# Interface mutations in a minibinder against ribosomal protein bL9

The target was bL9, a protein of the large subunit of the bacterial ribosome.

Target sequence: MQIILRTDFESLGKVGDLVTVKPGYARNFLIPRGIAFAANKSNLARLDQERKTLQMRDLKERRKAGDVYAQINGLRLLKAVQVGEEDRMFGAVTSSDIAELIKERGFEIDRRKIQLNEPIKHLGEFNIPVKLHREVVATVTVDVVPNV

Starting design, a minibinder of 93 residues: DQEEKDKRLVRRLAKKHIRFLRRKARRLLRELRRSGDRDVERRMRRLFRRHGRIMNRLMKRRGIPEEEREEFRRKLREIMRDFLRLKRKIERQ

Computed backbone of the complex, before any changes:
């Protein structure tokens, strides 16, 4: 079954790509979630226009991501954390915490774009990627220090 | 202007760490008087190494002038010196 991607999808391709997938995968997952739409021969001109529209939307999103990159790339964030005996942290620094630190600098970032595999459970200095777009990745530094 | 806000926060943290270490020194000396705990010096030295190193690195990284960083280190040395002097005084009793 042929489909056109409405969004970048790791294993299939980028927005606007025409791909062939198993019909069940398309009908039960990709199409209902708005990830793709069906490609029919009877709608070739419409499908081509939709592909162009999707590709143009992605280009605009990439340009917006470049603007955010210029604002946040290289930010140095400071998180003072509560510690117990032997400077063991009470809890962890999460992507939500990092998003809030960035917001305090005047920039709004969706926490889901912050590439943090697991919460930070140790004191120190951490370089955290922020994936703003498939082709645009910023880096912020988080200093995790004791708040005594 | 954000750089200045960061420096103010770091300066505030440095003062908090000095007060914290003074409080810990006093607590450890009370423990020594009450129970004779011989580990108080080892525990105090560990606190000094960890908090002193963390704050020295942070202050330098965030552009705090060397003069202020030296003052912080001087205060650390003063706390440790006073702690050791009082510890010896207690141990003679």
């Amino acid at each position: 079954m042929q489909i056109i991607l409405r969004t970048d999808f790791e294993s299939l391709g980028k927005v606007g790509d025409l791909v062939t997938v198993k019909p069940g995968y398309a009908r039960n997952f990709l199409i209902p979630r708005g990830i793709a739409f069906a490609a029919n021969k009877s709608n070739l001109a419409r499908l081509d226009q939709e592909r162009k529209t999707l590709q143009m939307r992605d280009l605009k999103e990439r340009r917006k991501a470049g603007d955010v990159y210029a604002q946040i790339n290289g930010l140095r964030l400071l998180k003072a954390v509560q510690v117990g005996e032997e400077d063991r942290m009470f809890g962890a620094v999460t992507s939500s915490d990092i998003a809030e630190l960035i917001k305090e600098r005047g920039f709004e970032i969706d926490r889901r774009k912050i590439q943090l595999n697991e919460p930070i459970k140790h004191l120190g200095e951490f370089n955290i990627p922020v994936k703003l777009h498939r082709e645009v990745v910023a880096t912020v530094t988080v200093d995790v220090v004791p708040n005594v | 202007d954000q750089e200045e806000k960061d420096k103010r926060l770091v300066r505030r943290l440095a003062k908090k760490h000095i007060r914290f270490l003074r409080r810990k020194a006093r607590r450890l000396l009370r423990e020594l008087r009450r129970s004779g705990d011989r580990d108080v010096e080892r525990r105090m030295r560990r606190l000094f190494r960890r908090h002193g190193r963390i704050m020295n690195r942070l202050m330098k990284r965030r552009g705090i002038p060397e003069e202020e960083r030296e003052e912080f280190r001087r205060k650390l040395r003063e706390i440790m010196r006073d702690f050791l002097r009082l510890k010896r005084k207690i141990e003679r009793q």

The site lay across several β-strands of the target and their adjoining loops. Its nonpolar surface comprised L78, L123, V145, P146 and the C-terminal V148, bordered by the charged residues R76, R105, D87, E125 and D143. In the starting design, binder helix 1 ran from target R105 past L78 to V148, and helix 2 ran from target D87 across V145 to R76.

All structures were computed, and the effect of each mutation was inferred from the predicted interface rather than measured. Each mutant was made from the best design so far and compared with it.

Mutant 1. F20R/R46N was predicted to weaken the interface severely. Binder F20, in helix 1, had packed against target V148, whereas R46, in helix 2, had only grazed target E86. The mutant could not be placed reliably on the target. Putting a charge against a nonpolar valine was a plausible cause, but the two mutations were not separated, and neither was kept.

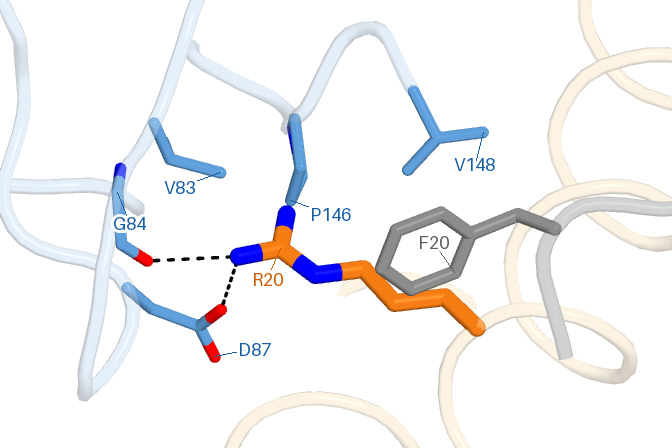
F20R, with the old side chain in gray, the new one in orange, and target V83, G84, D87, P146 and V148 in blue. These views use one predicted model apiece and draw its polar contacts as dashes; a bond that most other predictions lack is treated as absent in the text.

Mutant 2. After H17V/H51T, the modelled interface was far less stable, and the pair was dropped. Binder H17, in helix 1, had hydrogen-bonded to the backbone of target P146 and rested against P146 and V148. H51, in helix 2, had hydrogen-bonded to target D87 and also contacted P146. No dependable binding mode remained. The short, β-branched replacements may have lacked the necessary reach, and such residues also suit helices poorly.

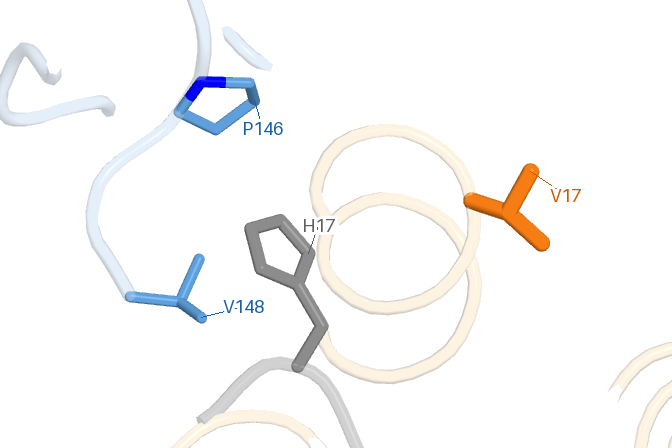
H17V, with the mutant laid onto the earlier design's pose, beside target P146 and V148.

Mutant 3. For H17M, the prediction was essentially no change in binding. Methionine gave up the hydrogen bond to the target backbone but still lay against P146 and V148. Binder L13 gained contact with target N147, while I54 lost contact with target P146. The hydrogen bond thus appeared dispensable when a flexible nonpolar side chain covered the same surface. The starting design remained the best design so far.

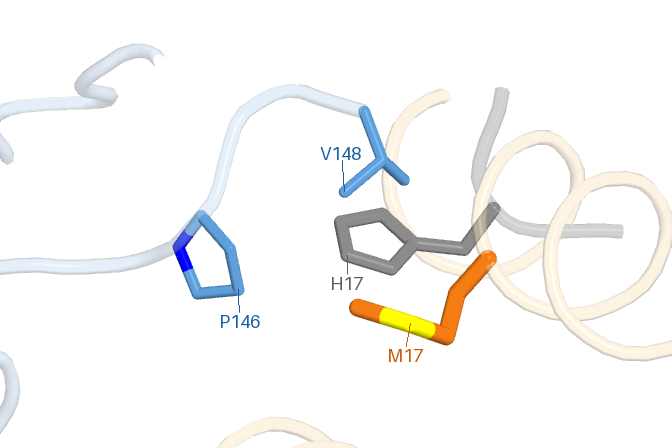
H17M beside target P146 and V148.

Mutant 4. Computed binding of L9A/L13S showed a large loss relative to the best design so far. In helix 1, L9 had packed against target L78, and L13 had lightly touched target L78, V145, P146 and N147. With both leucines shortened, the prediction did not settle on a reliable complex. The pair probably removed nonpolar cover from the strands, although the share due to each position was unknown. It was discarded.

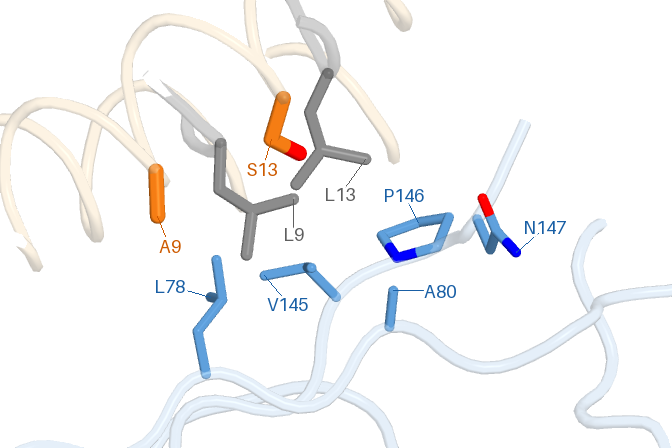
L9A and L13S with target L78, A80, V145, P146 and N147.

Mutant 5. H17N left predicted binding about unchanged. The asparagine amide preserved the hydrogen bond to the backbone of target P146 and the contact with V148, though not the packing against P146. Binder R50 lost its hydrogen bond to the backbone of target E86, and I54 lost contact with target P146. Asparagine appeared an adequate substitute for histidine, but the mutant did not displace the starting design.

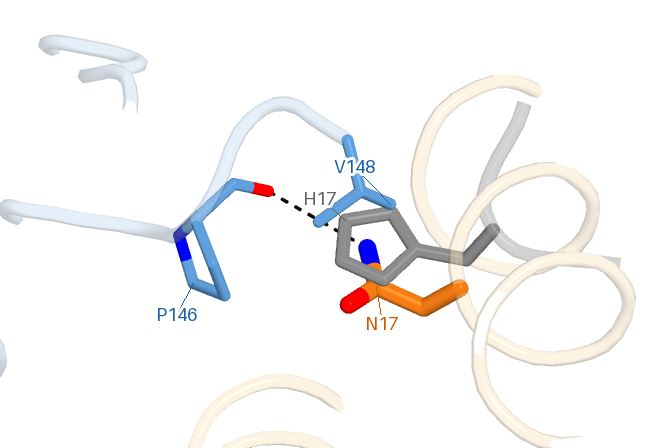
H17N beside target P146 and V148.

Mutant 6. With D6E, the binder was predicted to hold the target about as firmly as before. Aspartate and glutamate at this helix 1 position both formed a salt bridge with target R105. The flexible arginine presumably accommodated a carboxylate at either length. D6 was retained.

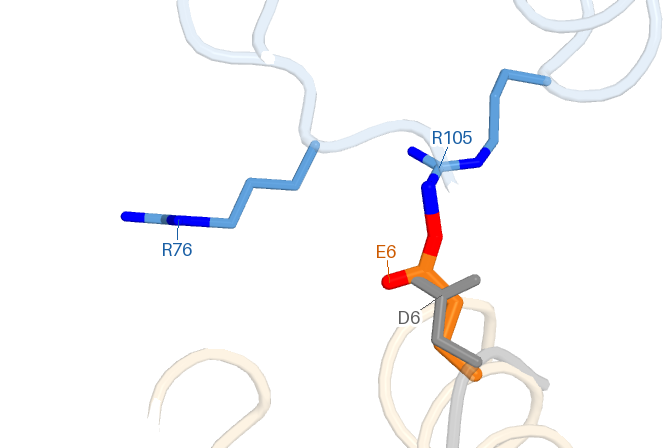
D6E with target R76 and R105.

Mutant 7. Modelling indicated that Q2Y/H17N greatly weakened the interface. Binder Q2, at the start of helix 1, had rested against target R105, and the mutant had no trustworthy placement. Because H17N alone had been neutral in the same background, the loss pointed to Q2Y, either by itself or in combination. The contacts did not reveal why, and the mutant was set aside.

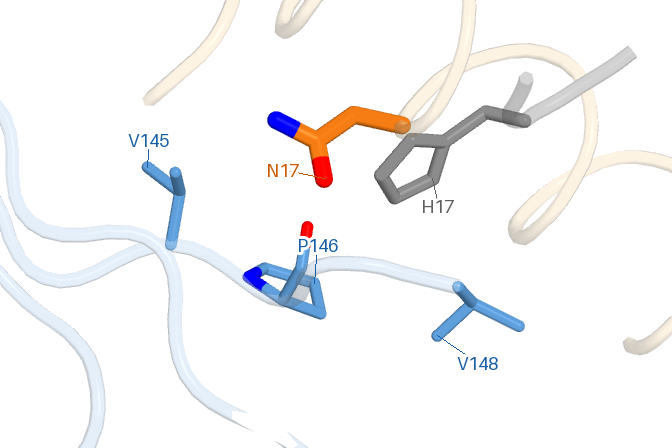
H17N with target V145, P146 and V148.

Mutant 8. The interface after F20Y was predicted to be about as stable as before. Tyrosine packed against target V148 as phenylalanine had, and its hydroxyl made no new hydrogen bond to the target. The shared aromatic ring seemed to supply the useful contact, and F20 stayed in place.

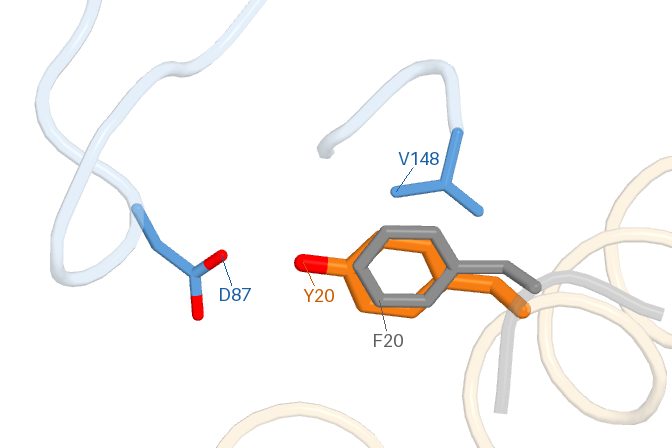
F20Y with target D87 and V148.

Mutant 9. For M55L/R62F, the prediction was better binding. Binder R62, in helix 2, had formed a salt bridge with target D143 and hydrogen bonds to the backbone of R76 and L77, but it had also sat near the positive charges of target R76 and R105. F62 instead packed against R76, and binder R61 gained a backbone hydrogen bond with that residue. Position 55, also in helix 2, made no steady target contact before or after. Relief of charge repulsion plausibly outweighed the lost polar bonds, although R62F was not tested alone. Both mutations were carried forward.

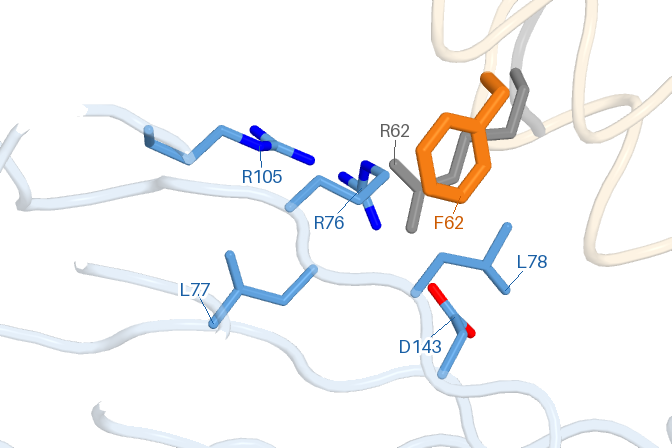
R62F with target R76, L77, L78, R105 and D143.

Mutant 10. Computed binding of L9F/H17A showed a loss relative to the best design so far. Binder F9 kept the contact with target L78 and also reached A80. A17, however, lost both the hydrogen bond and the packing at target P146, and only brushed V148. The depleted position 17 may have cost more than the larger ring added, but a poor fit of F9 could not be excluded. Neither mutation was kept.

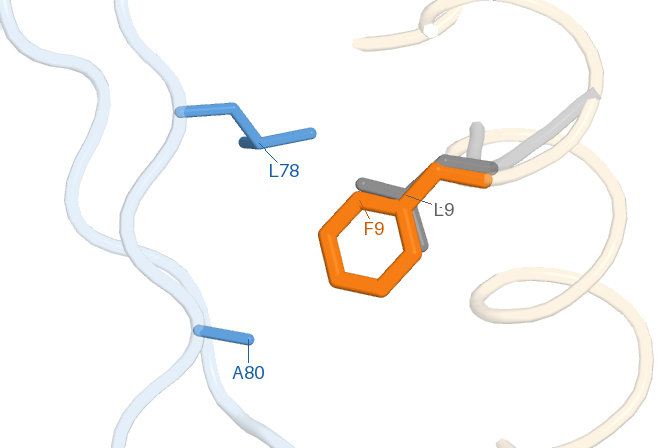
L9F with target L78 and A80.

Mutant 11. V10L/H17N improved predicted binding. In helix 1, V10 had scarcely reached target L78, whereas the longer leucine packed against it. N17 kept the hydrogen bond to the backbone of target P146. Binder D6 and L13 gained contacts with target L78 and N147, respectively, and binder K24 formed a salt bridge with target E85. Meanwhile, binder I54 lost its packing against V145 and P146, and R50 its hydrogen bond to E86. Since H17N had been neutral in the starting design, V10L was the likelier source of the gain, though it was not isolated. The mutant became the best design so far.

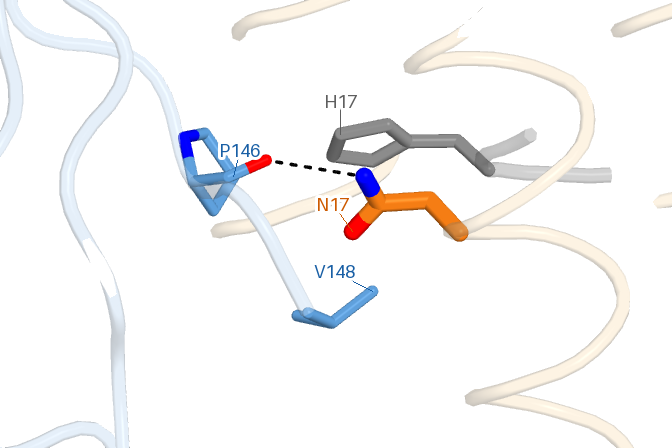
H17N next to target P146 and V148.

Mutant 12. With N17D, the binder was predicted to hold the target less firmly. The hydrogen bond to the backbone of target P146 disappeared, contact with V148 became marginal, and binder D6 no longer packed against target L78. Aspartate resembles asparagine in shape but cannot donate a hydrogen bond to a backbone carbonyl. It also lacks the nonpolar surface that had apparently compensated in methionine, which probably explained the loss. N17 was retained.

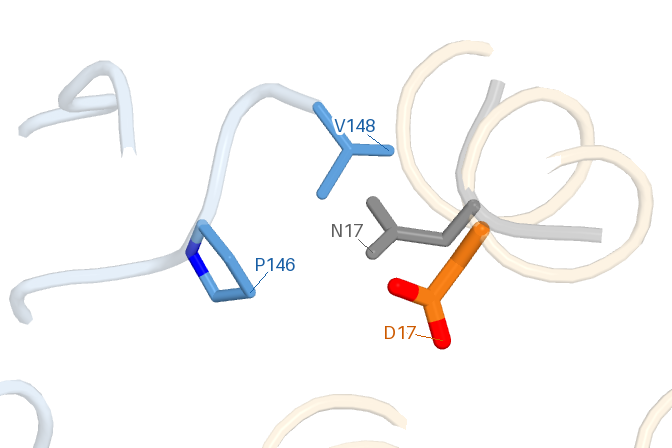
N17D beside target P146 and V148.

Mutant 13. L58A was predicted to strengthen the interface. Binder L58, in helix 2, had packed against target D143 and V145, and alanine kept only the D143 contact. Its neighbors gained contacts, however: I54 with target G124 and V145, and L55 with V145. A salt bridge between binder R27 and target E85 was lost. The smaller side chain may have allowed helix 2 to settle more closely against the strands. The mutation was carried forward.

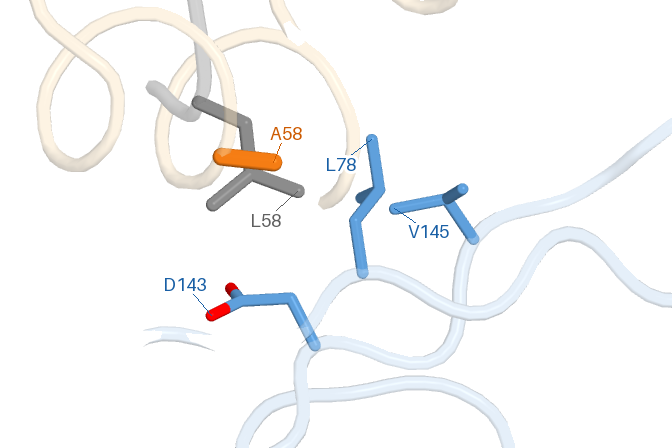
L58A with target L78, D143 and V145.

Mutant 14. After F20W/L28F, the modelled interface was about as stable as before. Tryptophan took over the contact with target V148, while position 28, further along helix 1, had no steady target contact with either side chain. The salt bridge between binder R27 and target E85 returned without evident benefit, and the pair was not adopted.

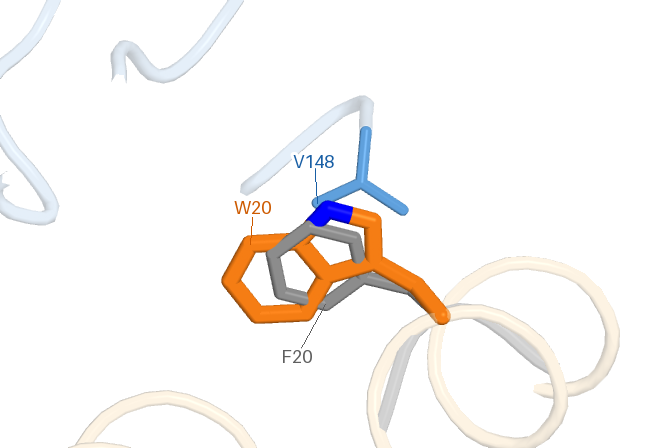
F20W beside target V148.

Mutant 15. For E31R/R50L, the expected result was little or no change in binding. Position 31, in helix 1, stayed out of steady contact with the target. In helix 2, R50 had packed against target D87, whereas L50 only skimmed D87, L123 and P146. Binder R46 formed a new salt bridge with D87, which may have offset the lost contact. The best design so far was unchanged.

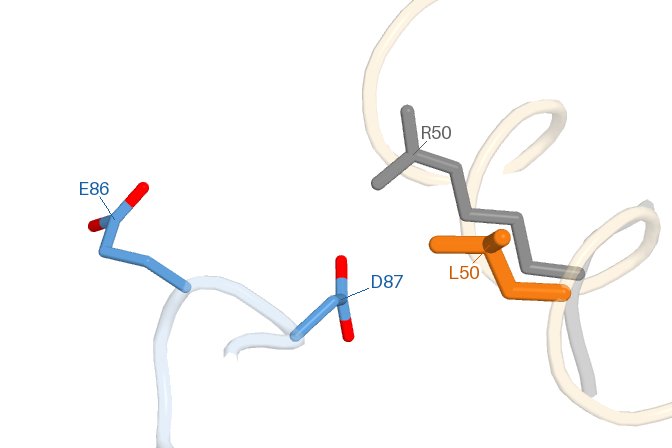
R50L with target E86 and D87.

Mutant 16. Computed binding of F20W alone was on a par with the best design so far. The larger ring lay against target V148, as phenylalanine had, and found no additional partner. Together with F20Y, this suggested that any of the three aromatic side chains covered the valine adequately. F20 was retained.

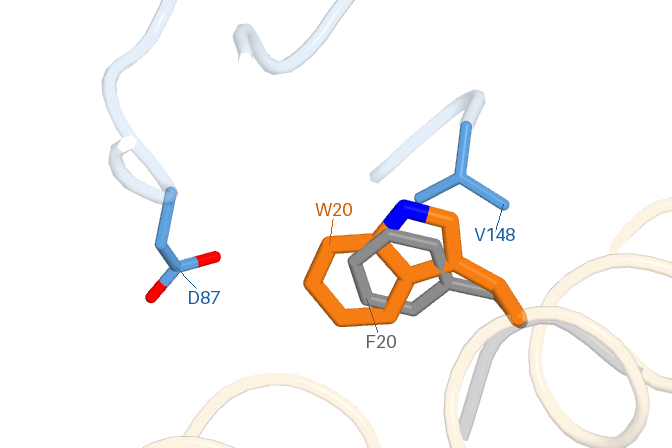
F20W with target D87 and V148.

The best design overall was mutant 13, which carried V10L/H17N/M55L/L58A/R62F. Its interface was modelled with confidence, and its predicted binding was far better than that of the starting design.

Final sequence: DQEEKDKRLLRRLAKKNIRFLRRKARRLLRELRRSGDRDVERRMRRLFRRHGRILNRAMKRFGIPEEEREEFRRKLREIMRDFLRLKRKIERQ

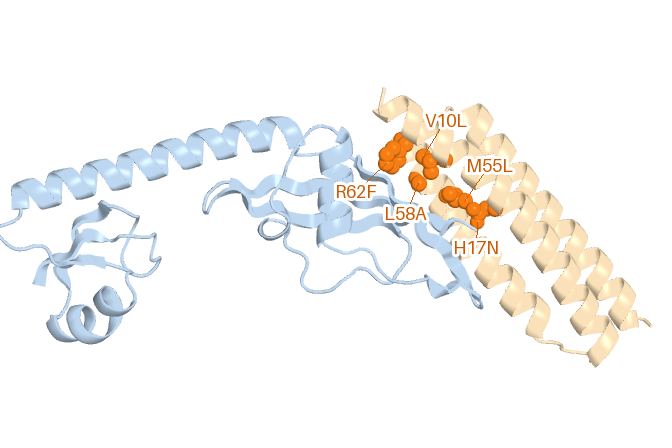
The final complex, with the target in pale blue, the binder in pale orange, and the side chains that differ from the starting design as orange spheres.

Along binder helix 1, the predictions favored leucines at positions 9 and 10 against target L78 and at position 13 against N147. Position 20 accepted any of the aromatic rings tried over target V148, and position 6 accepted either acid opposite R105. Position 17 was served by a hydrogen-bond donor for the P146 backbone, asparagine or histidine, or by the packing of methionine. Binder K16, which hydrogen-bonded to the end of the target chain, was never varied.

Along helix 2, the favored arrangement was a small residue at position 58, with nonpolar I54 and L55 against target V145 and an uncharged phenylalanine at position 62 against R76, L77, L78 and D143. Polar contacts flanked this patch, with binder H51 hydrogen-bonded to target D87 and the unvaried R61 paired with target E125 and D143.

The predictions disfavored aspartate at binder position 17 and, less directly, tyrosine at position 2 and a positive charge at position 62. Double mutants also cautioned against shortening L9 and L13, placing arginine at position 20, or using short or β-branched residues at positions 17 and 51, although these effects were not isolated. Overall, the models favored nonpolar cover of the target strands, with side chains sized to let their neighbors pack and complementary charges at the rim.